# Side-chain swaps in a minibinder against UPF0146 protein A4E40_01169

A phenylalanine projecting from a glycine-rich loop marked the site studied here on UPF0146 protein A4E40_01169, from Methanomicrobiales. All structures and binding outcomes below came from computation, not from experiment.

Target sequence: MAGLKHIERNIASYIAKYYHNVAEIGVGQNPETALILRDYGVKVFCTDIRPSPTIPGVRIVCDDIFAPNLELYRGLDLIYSIRPHEEMMPGLIALAREVDCDLLVYHLGFEGFQNGGELIDCGVILHRYFRGQNPSNRVF

Starting minibinder, 78 residues: SLTRAERERDREIYRRYGIGPRLTRRVYKGYRLYRRQNPSPDALERFIELNRDQIAEDAEADGGPYDEAAVAEVLREQ

In the starting model, binder helices 2 and 3 surrounded target Phe110 with Leu23, Arg26, Val27, Phe47, Asn51, Gln54 and Ile55. Binder Arg26 and Arg46 formed salt bridges with target Glu111 and Asp121, respectively, while binder Arg36 and Gln37 hydrogen-bonded to the target backbone. Each mutant was built on and compared with the current lead, initially this design. All swaps were in the binder.

## Mutant 1

Arg26→Lys + Ile55→Tyr was predicted to diminish binding sharply. Arg26 in helix 2 had paired with target Glu111, and both it and Ile55 in helix 3 had rested against target Phe110. The mutant could not be placed reliably on the target. Lysine's shorter reach or tyrosine's bulk may have been responsible.

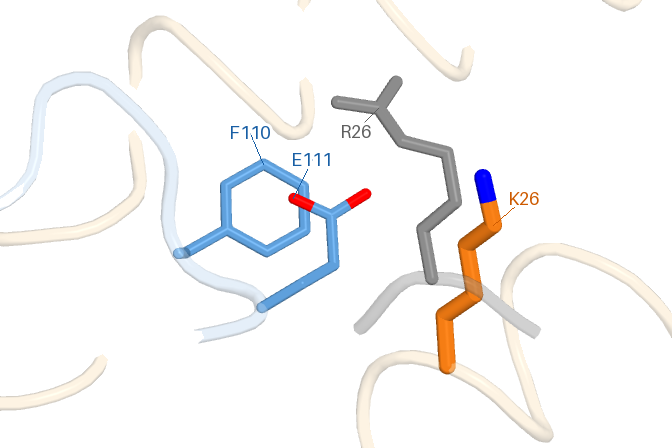
Arg26→Lys near target Phe110 and Glu111, with the mutant laid onto the earlier pose (old side chain gray, new orange, target residues blue). These views use one predicted model apiece and draw its polar contacts as dashes; the text goes by what most predictions agree on, which may be fewer bonds.

## Mutant 2

Leu33→His + Arg36→Gln also greatly diminished predicted binding. In helix 2, Leu33 had lain against target Asn115 and Leu119, and Arg36 had hydrogen-bonded to the backbone of target Asn115 and Gly117. No dependable complex emerged, perhaps because neighboring holds on this stretch were altered together.

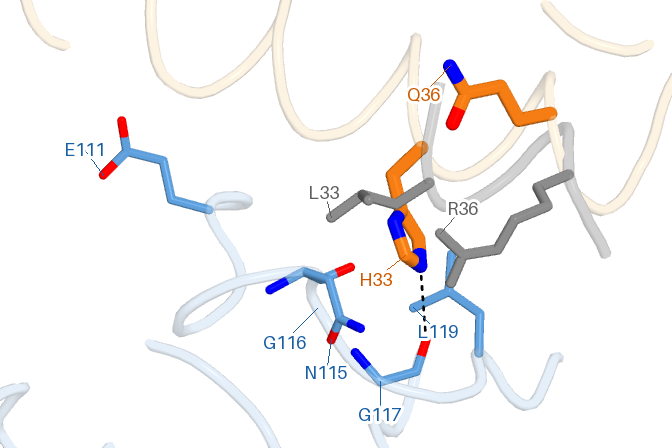
Leu33→His + Arg36→Gln beside target Asn115, Gly117 and Leu119.

## Mutant 3

Val27→Phe + Gln54→Phe was predicted to diminish binding. Both positions still met target Phe110, and Phe54 in helix 3 also reached target Leu108 and Gly109. In helix 2, however, Arg26 lost its packing against target Glu111, as did Leu33 against target Leu119. The added rings may have displaced that helix.

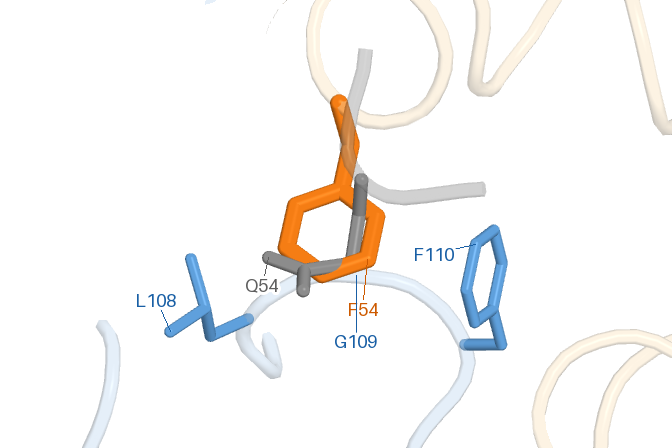
Gln54→Phe with target Leu108, Gly109 and Phe110.

## Mutant 4

On its own, Asp58→Leu was predicted to diminish binding severely. Asp58 in helix 3 had only grazed target Phe110, and the mutant's position on the target was uncertain. Leucine would ordinarily suit an aromatic neighbor, so the contacts left this loss unexplained.

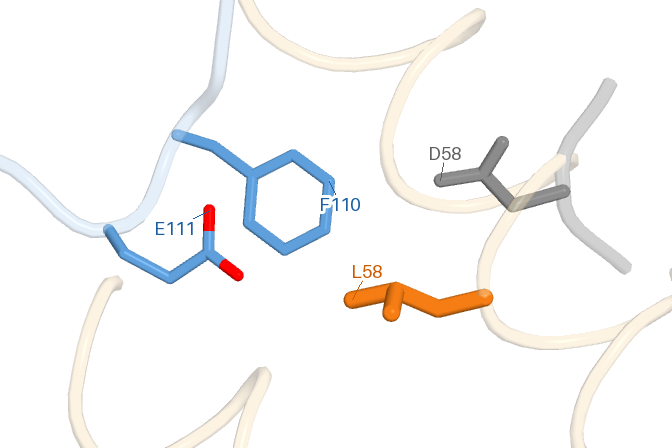
Asp58→Leu, overlaid on the earlier pose, near target Phe110 and Glu111.

## Mutant 5

Arg26→His + Gln37→Lys + Asn38→Met + Asn51→Val diminished computed binding. Binder Arg26 and Asn51 had flanked target Phe110, Gln37 had hydrogen-bonded to the backbone of target Gly117 and Leu119, and loop residue Asn38 had been marginal. Histidine, short and mostly neutral, would be unlikely to keep the salt bridge to target Glu111, but no trustworthy arrangement was available to check this.

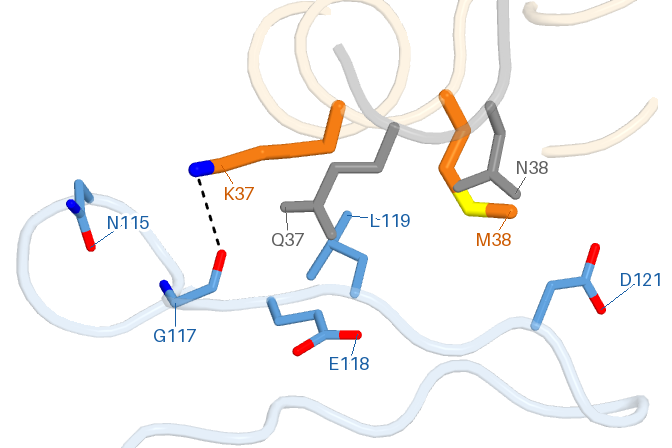
Gln37→Lys + Asn38→Met near target Gly117, Glu118, Leu119 and Asp121.

## Mutant 6

Val27→Met was predicted to diminish binding, leaving the starting design as the current lead. Methionine touched target Phe110 as valine had, but binder Leu33 parted from target Leu119 and binder Phe47 from target Ile125. In these surroundings, the longer side chain apparently fitted at the expense of packing elsewhere.

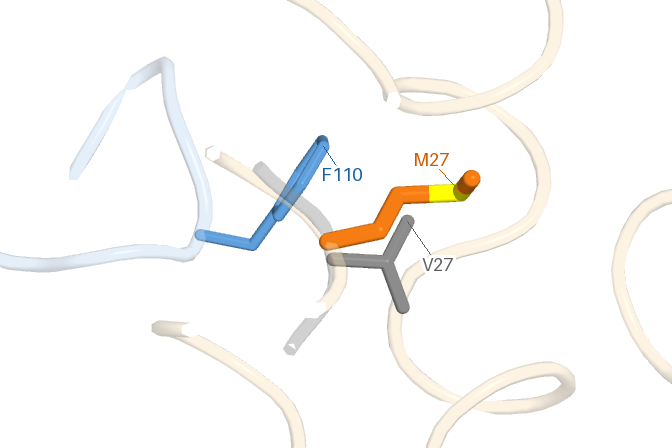
Val27→Met beside target Phe110.

## Mutant 7

Gly30→Leu + Leu33→Gln + Asn38→His + Gln54→Ser was predicted to boost binding, and this mutant became the current lead. Where glycine had offered no side chain, Leu30 in helix 2 spanned target Phe110 and Leu119. Binder Gln33 hydrogen-bonded to the backbone of target Asn115 and Gly117, and His38 to that of target Leu119, while the small Ser54 withdrew from target Phe110.

Elsewhere, binder Lys29, Asp53 and Glu57 engaged target Gln114, Ile7 and Arg83, respectively, although Arg26 lost its salt bridge. Filling a hydrophobic gap and satisfying exposed backbone plausibly helped, but no single swap could be credited.

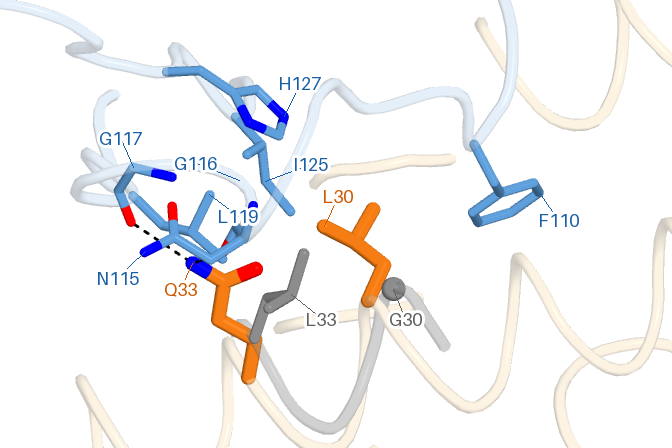
Gly30→Leu + Leu33→Gln with target Phe110, Asn115, Gly117 and Leu119.

## Mutant 8

Asp53→Glu + Asp58→Leu boosted predicted binding further, and both helix 3 swaps were carried forward. The longer Glu53 stayed against target His6 and Ile7 and added a hydrogen bond to that histidine. Leu58 settled onto target Gly109 and Phe110, offering nonpolar surface where aspartate had hardly made contact. The same leucine had been damaging in mutant 4, so its effect seemed to depend on Glu53 or the swaps inherited from mutant 7.

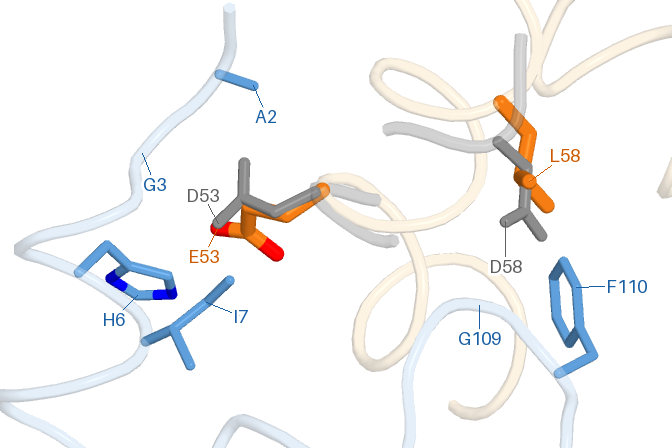
Asp53→Glu + Asp58→Leu with target His6, Ile7, Gly109 and Phe110.

## Mutant 9

Gly20→Thr + Gln33→Arg + Glu53→Ser + Ile55→Pro was predicted to diminish binding greatly. Binder loop position 20 remained outside the interface. Arg33 kept the backbone hydrogen bond to target Gly117 but not Asn115, and Ser53 fell short of target His6. Pro55 gave up isoleucine's contact with target Phe110 and, lacking a backbone amide hydrogen, may also have distorted helix 3.

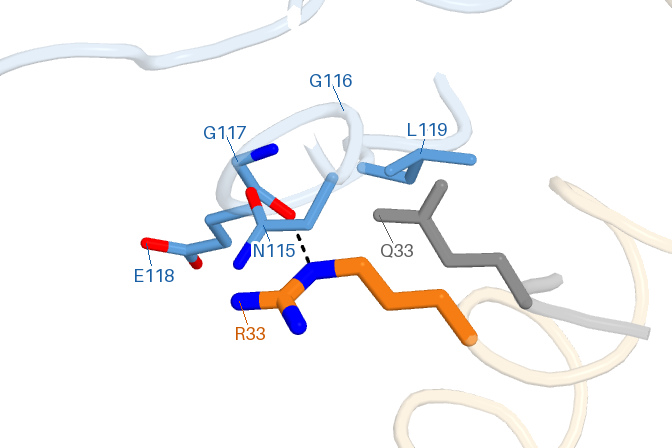
Gln33→Arg beside target Asn115 through Leu119.

## Mutant 10

Glu73→Arg left predicted binding essentially unchanged and was not retained. Neither side chain at this helix 4 position made lasting contact with the target, which probably made the charge reversal tolerable. Binder Glu53 lost its hydrogen bond to target His6 without evident cost.

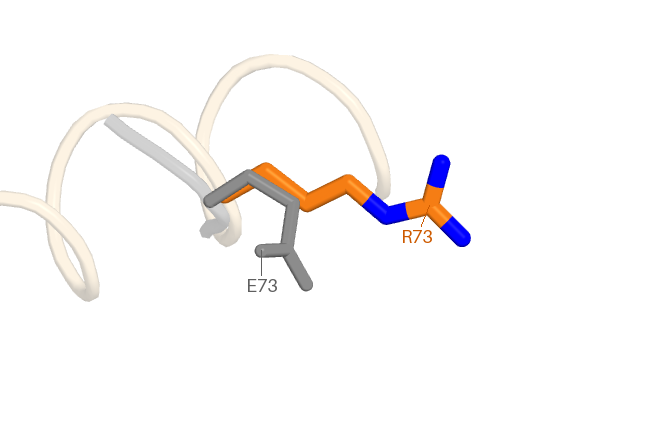
Glu73→Arg, with no target residue near enough to draw.

## Mutant 11

With Gln33→Leu, binding was predicted to stay about the same, and the current lead kept glutamine. Leucine still lay against target Gly116 and Leu119, but its side chain could not hydrogen-bond to the target backbone. Nonpolar packing seemed an adequate substitute here.

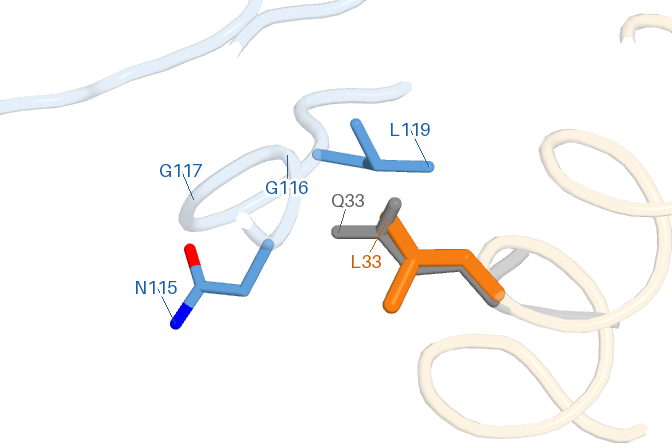
Gln33→Leu with target Asn115, Gly116, Gly117 and Leu119.

## Mutant 12

Glu60→Phe was predicted to diminish binding. This helix 3 position had no persistent target contact before or after. The hydrogen bond from binder Glu53 to target His6 disappeared, but that had been harmless in mutant 10, so the contacts offered no clear cause.

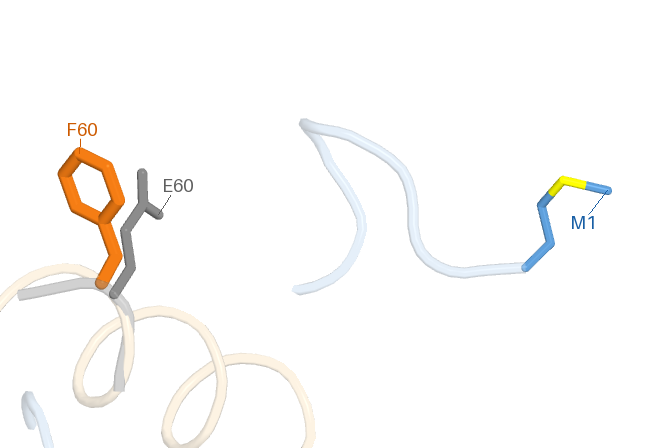
Glu60→Phe with target Met1.

## Mutant 13

Val27→Met, tried on the current lead, was predicted to boost binding and was adopted. Position 27 again touched target Phe110 with either side chain. This time binder Arg26 gained packing against target Phe110 and Glu111, and binder Ser54 hydrogen-bonded to the backbone of target Gly109. The contrast with mutant 6 suggested that methionine needed the intervening changes, possibly those around the same ring at binder positions 30, 54 and 58.

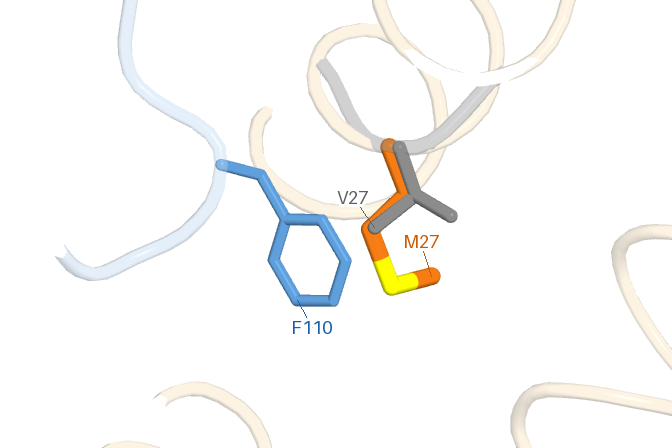
Val27→Met next to target Phe110.

## Mutant 14

Arg36→Glu made little difference to predicted binding and was not kept. Arg36 had bonded to the target backbone in the starting design, but by now it had no stable partner there, and glutamate found none. Binder Gln33 lost its hold on target Gly117 and Leu119, perhaps offset by a hydrogen bond from binder Lys29 to the backbone of target Gln114.

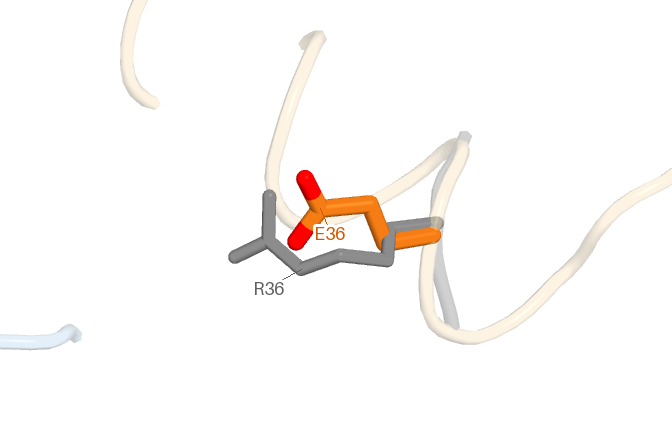
Arg36→Glu, with no target residue within drawing range.

## Mutant 15

Together, Leu30→Gly + Gln33→Arg + Glu53→Asp + Leu58→Pro diminished modelled binding. Arg33 hydrogen-bonded to the backbone of target Glu111, Gln114 and Asn115, and Asp53 to target His6. However, Gly30 scarcely reached target Phe110, Pro58 left the interface, and binder Arg26 lost the salt bridge to target Glu111 that the current lead had regained. The new polar contacts apparently could not make up for these losses.

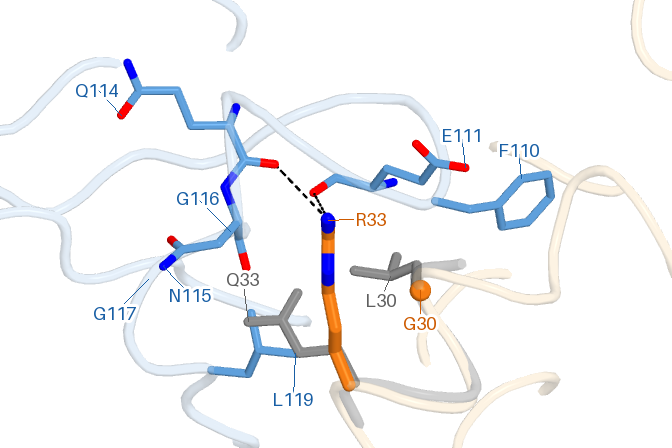
Leu30→Gly + Gln33→Arg with target Phe110, Glu111, Gln114, Asn115 and Leu119.

## Mutant 16

Asn51→Tyr + Glu53→Pro was predicted to diminish binding. Tyr51 kept asparagine's contact with target Phe110 and extended to target Ile125, whereas Pro53 retained target Ile7 but lost target His6. Binder Arg26 also loosened its grip on the target loop. Proline may have strained helix 3, although crowding by tyrosine was also possible.

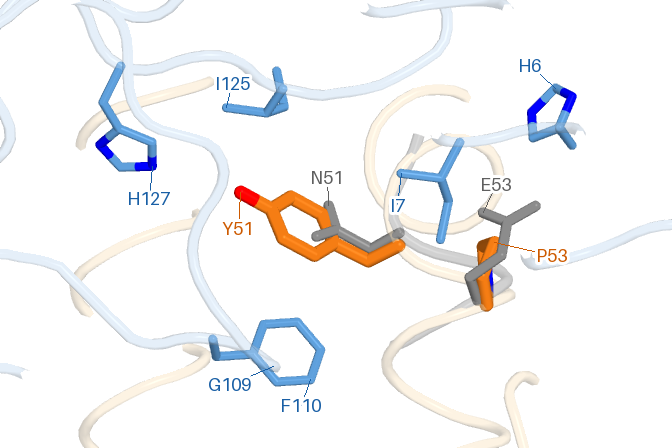
Asn51→Tyr + Glu53→Pro with target His6, Ile7, Phe110 and Ile125.

## Mutant 17

The pair Phe47→Tyr + Leu58→Arg diminished predicted binding. Tyr47 preserved the contacts with target Phe110 and Ile125. Arg58 left target Phe110, instead hydrogen-bonding to the backbone of target Gly109 and pairing with target Glu111. Binder Arg26 lost those same interactions, suggesting that the new arginine merely took over its partners while leucine's packing was forfeited.

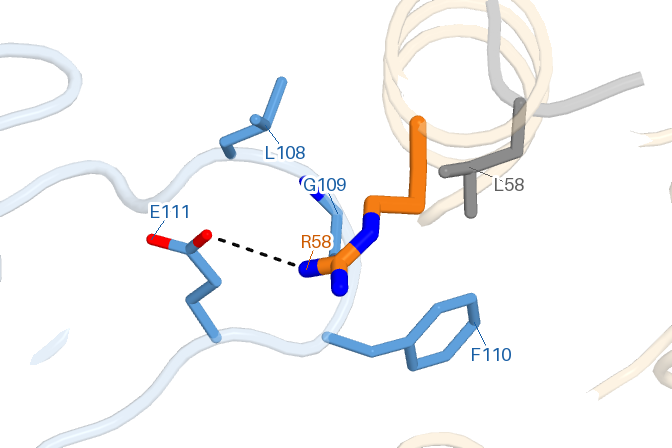
Leu58→Arg beside target Leu108 through Glu111.

## Mutant 18

Met27→Tyr + Gln37→Ile + Ser54→Leu + Glu57→Ile was predicted to diminish binding steeply. Binder Met27 had touched target Phe110 and Glu57 target Leu108, while Gln37 and Ser54 had hydrogen-bonded to the target backbone. No reliable binding geometry was obtained. Isoleucine and leucine side chains cannot form those bonds, and added bulk may have crowded the target loop.

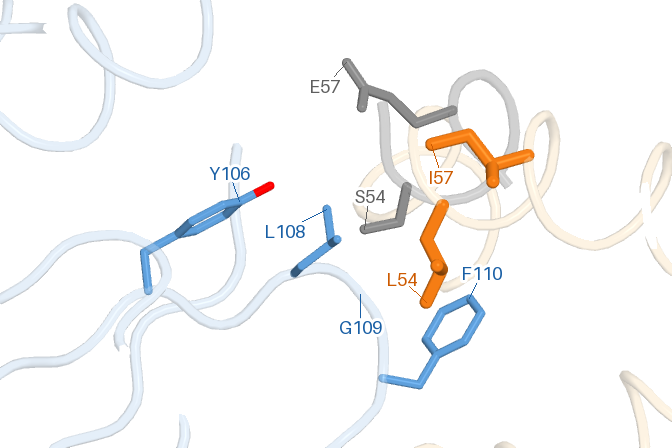
Ser54→Leu + Glu57→Ile near target Tyr106, Leu108, Gly109 and Phe110.

## Final design

Mutant 13 was the best overall and was predicted to bind far better than the starting design. It carried Val27→Met + Gly30→Leu + Leu33→Gln + Asn38→His + Asp53→Glu + Gln54→Ser + Asp58→Leu, and its interface was modelled with confidence.

Final sequence: SLTRAERERDREIYRRYGIGPRLTRRMYKLYRQYRRQHPSPDALERFIELNRESIAELAEADGGPYDEAAVAEVLREQ

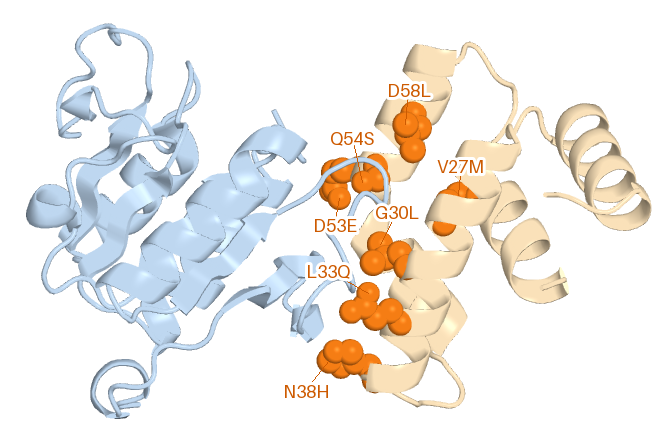
The final complex, with the target pale blue, the binder pale orange and side chains differing from the start as orange spheres.

## What this target wants from a binder

The predictions favored a largely nonpolar enclosure for target Phe110, built from binder Met27, Leu30, Phe47, Ile55 and Leu58 and edged by Asn51 and a small Ser54. Met27 and Leu58 appeared in improved designs only alongside other changes, and each was harmful alone in the starting design.

Around this core, the favored design paired binder Arg26 with target Glu111, and binder Tyr34 and Arg46 with target Asp121. Binder Leu50 covered target Ile125, and Glu53 lay against target His6 and Ile7. Polar side chains at binder positions 37, 38 and 54 bonded to the target backbone, while position 33 accepted glutamine or leucine.

The predictions disfavored mutants with proline in helix 3, extra aromatic rings around target Phe110, replacements for binder Arg26 or Gln37, or a second arginine competing for target Glu111. Each of these came with other swaps, so their individual costs remained inferences.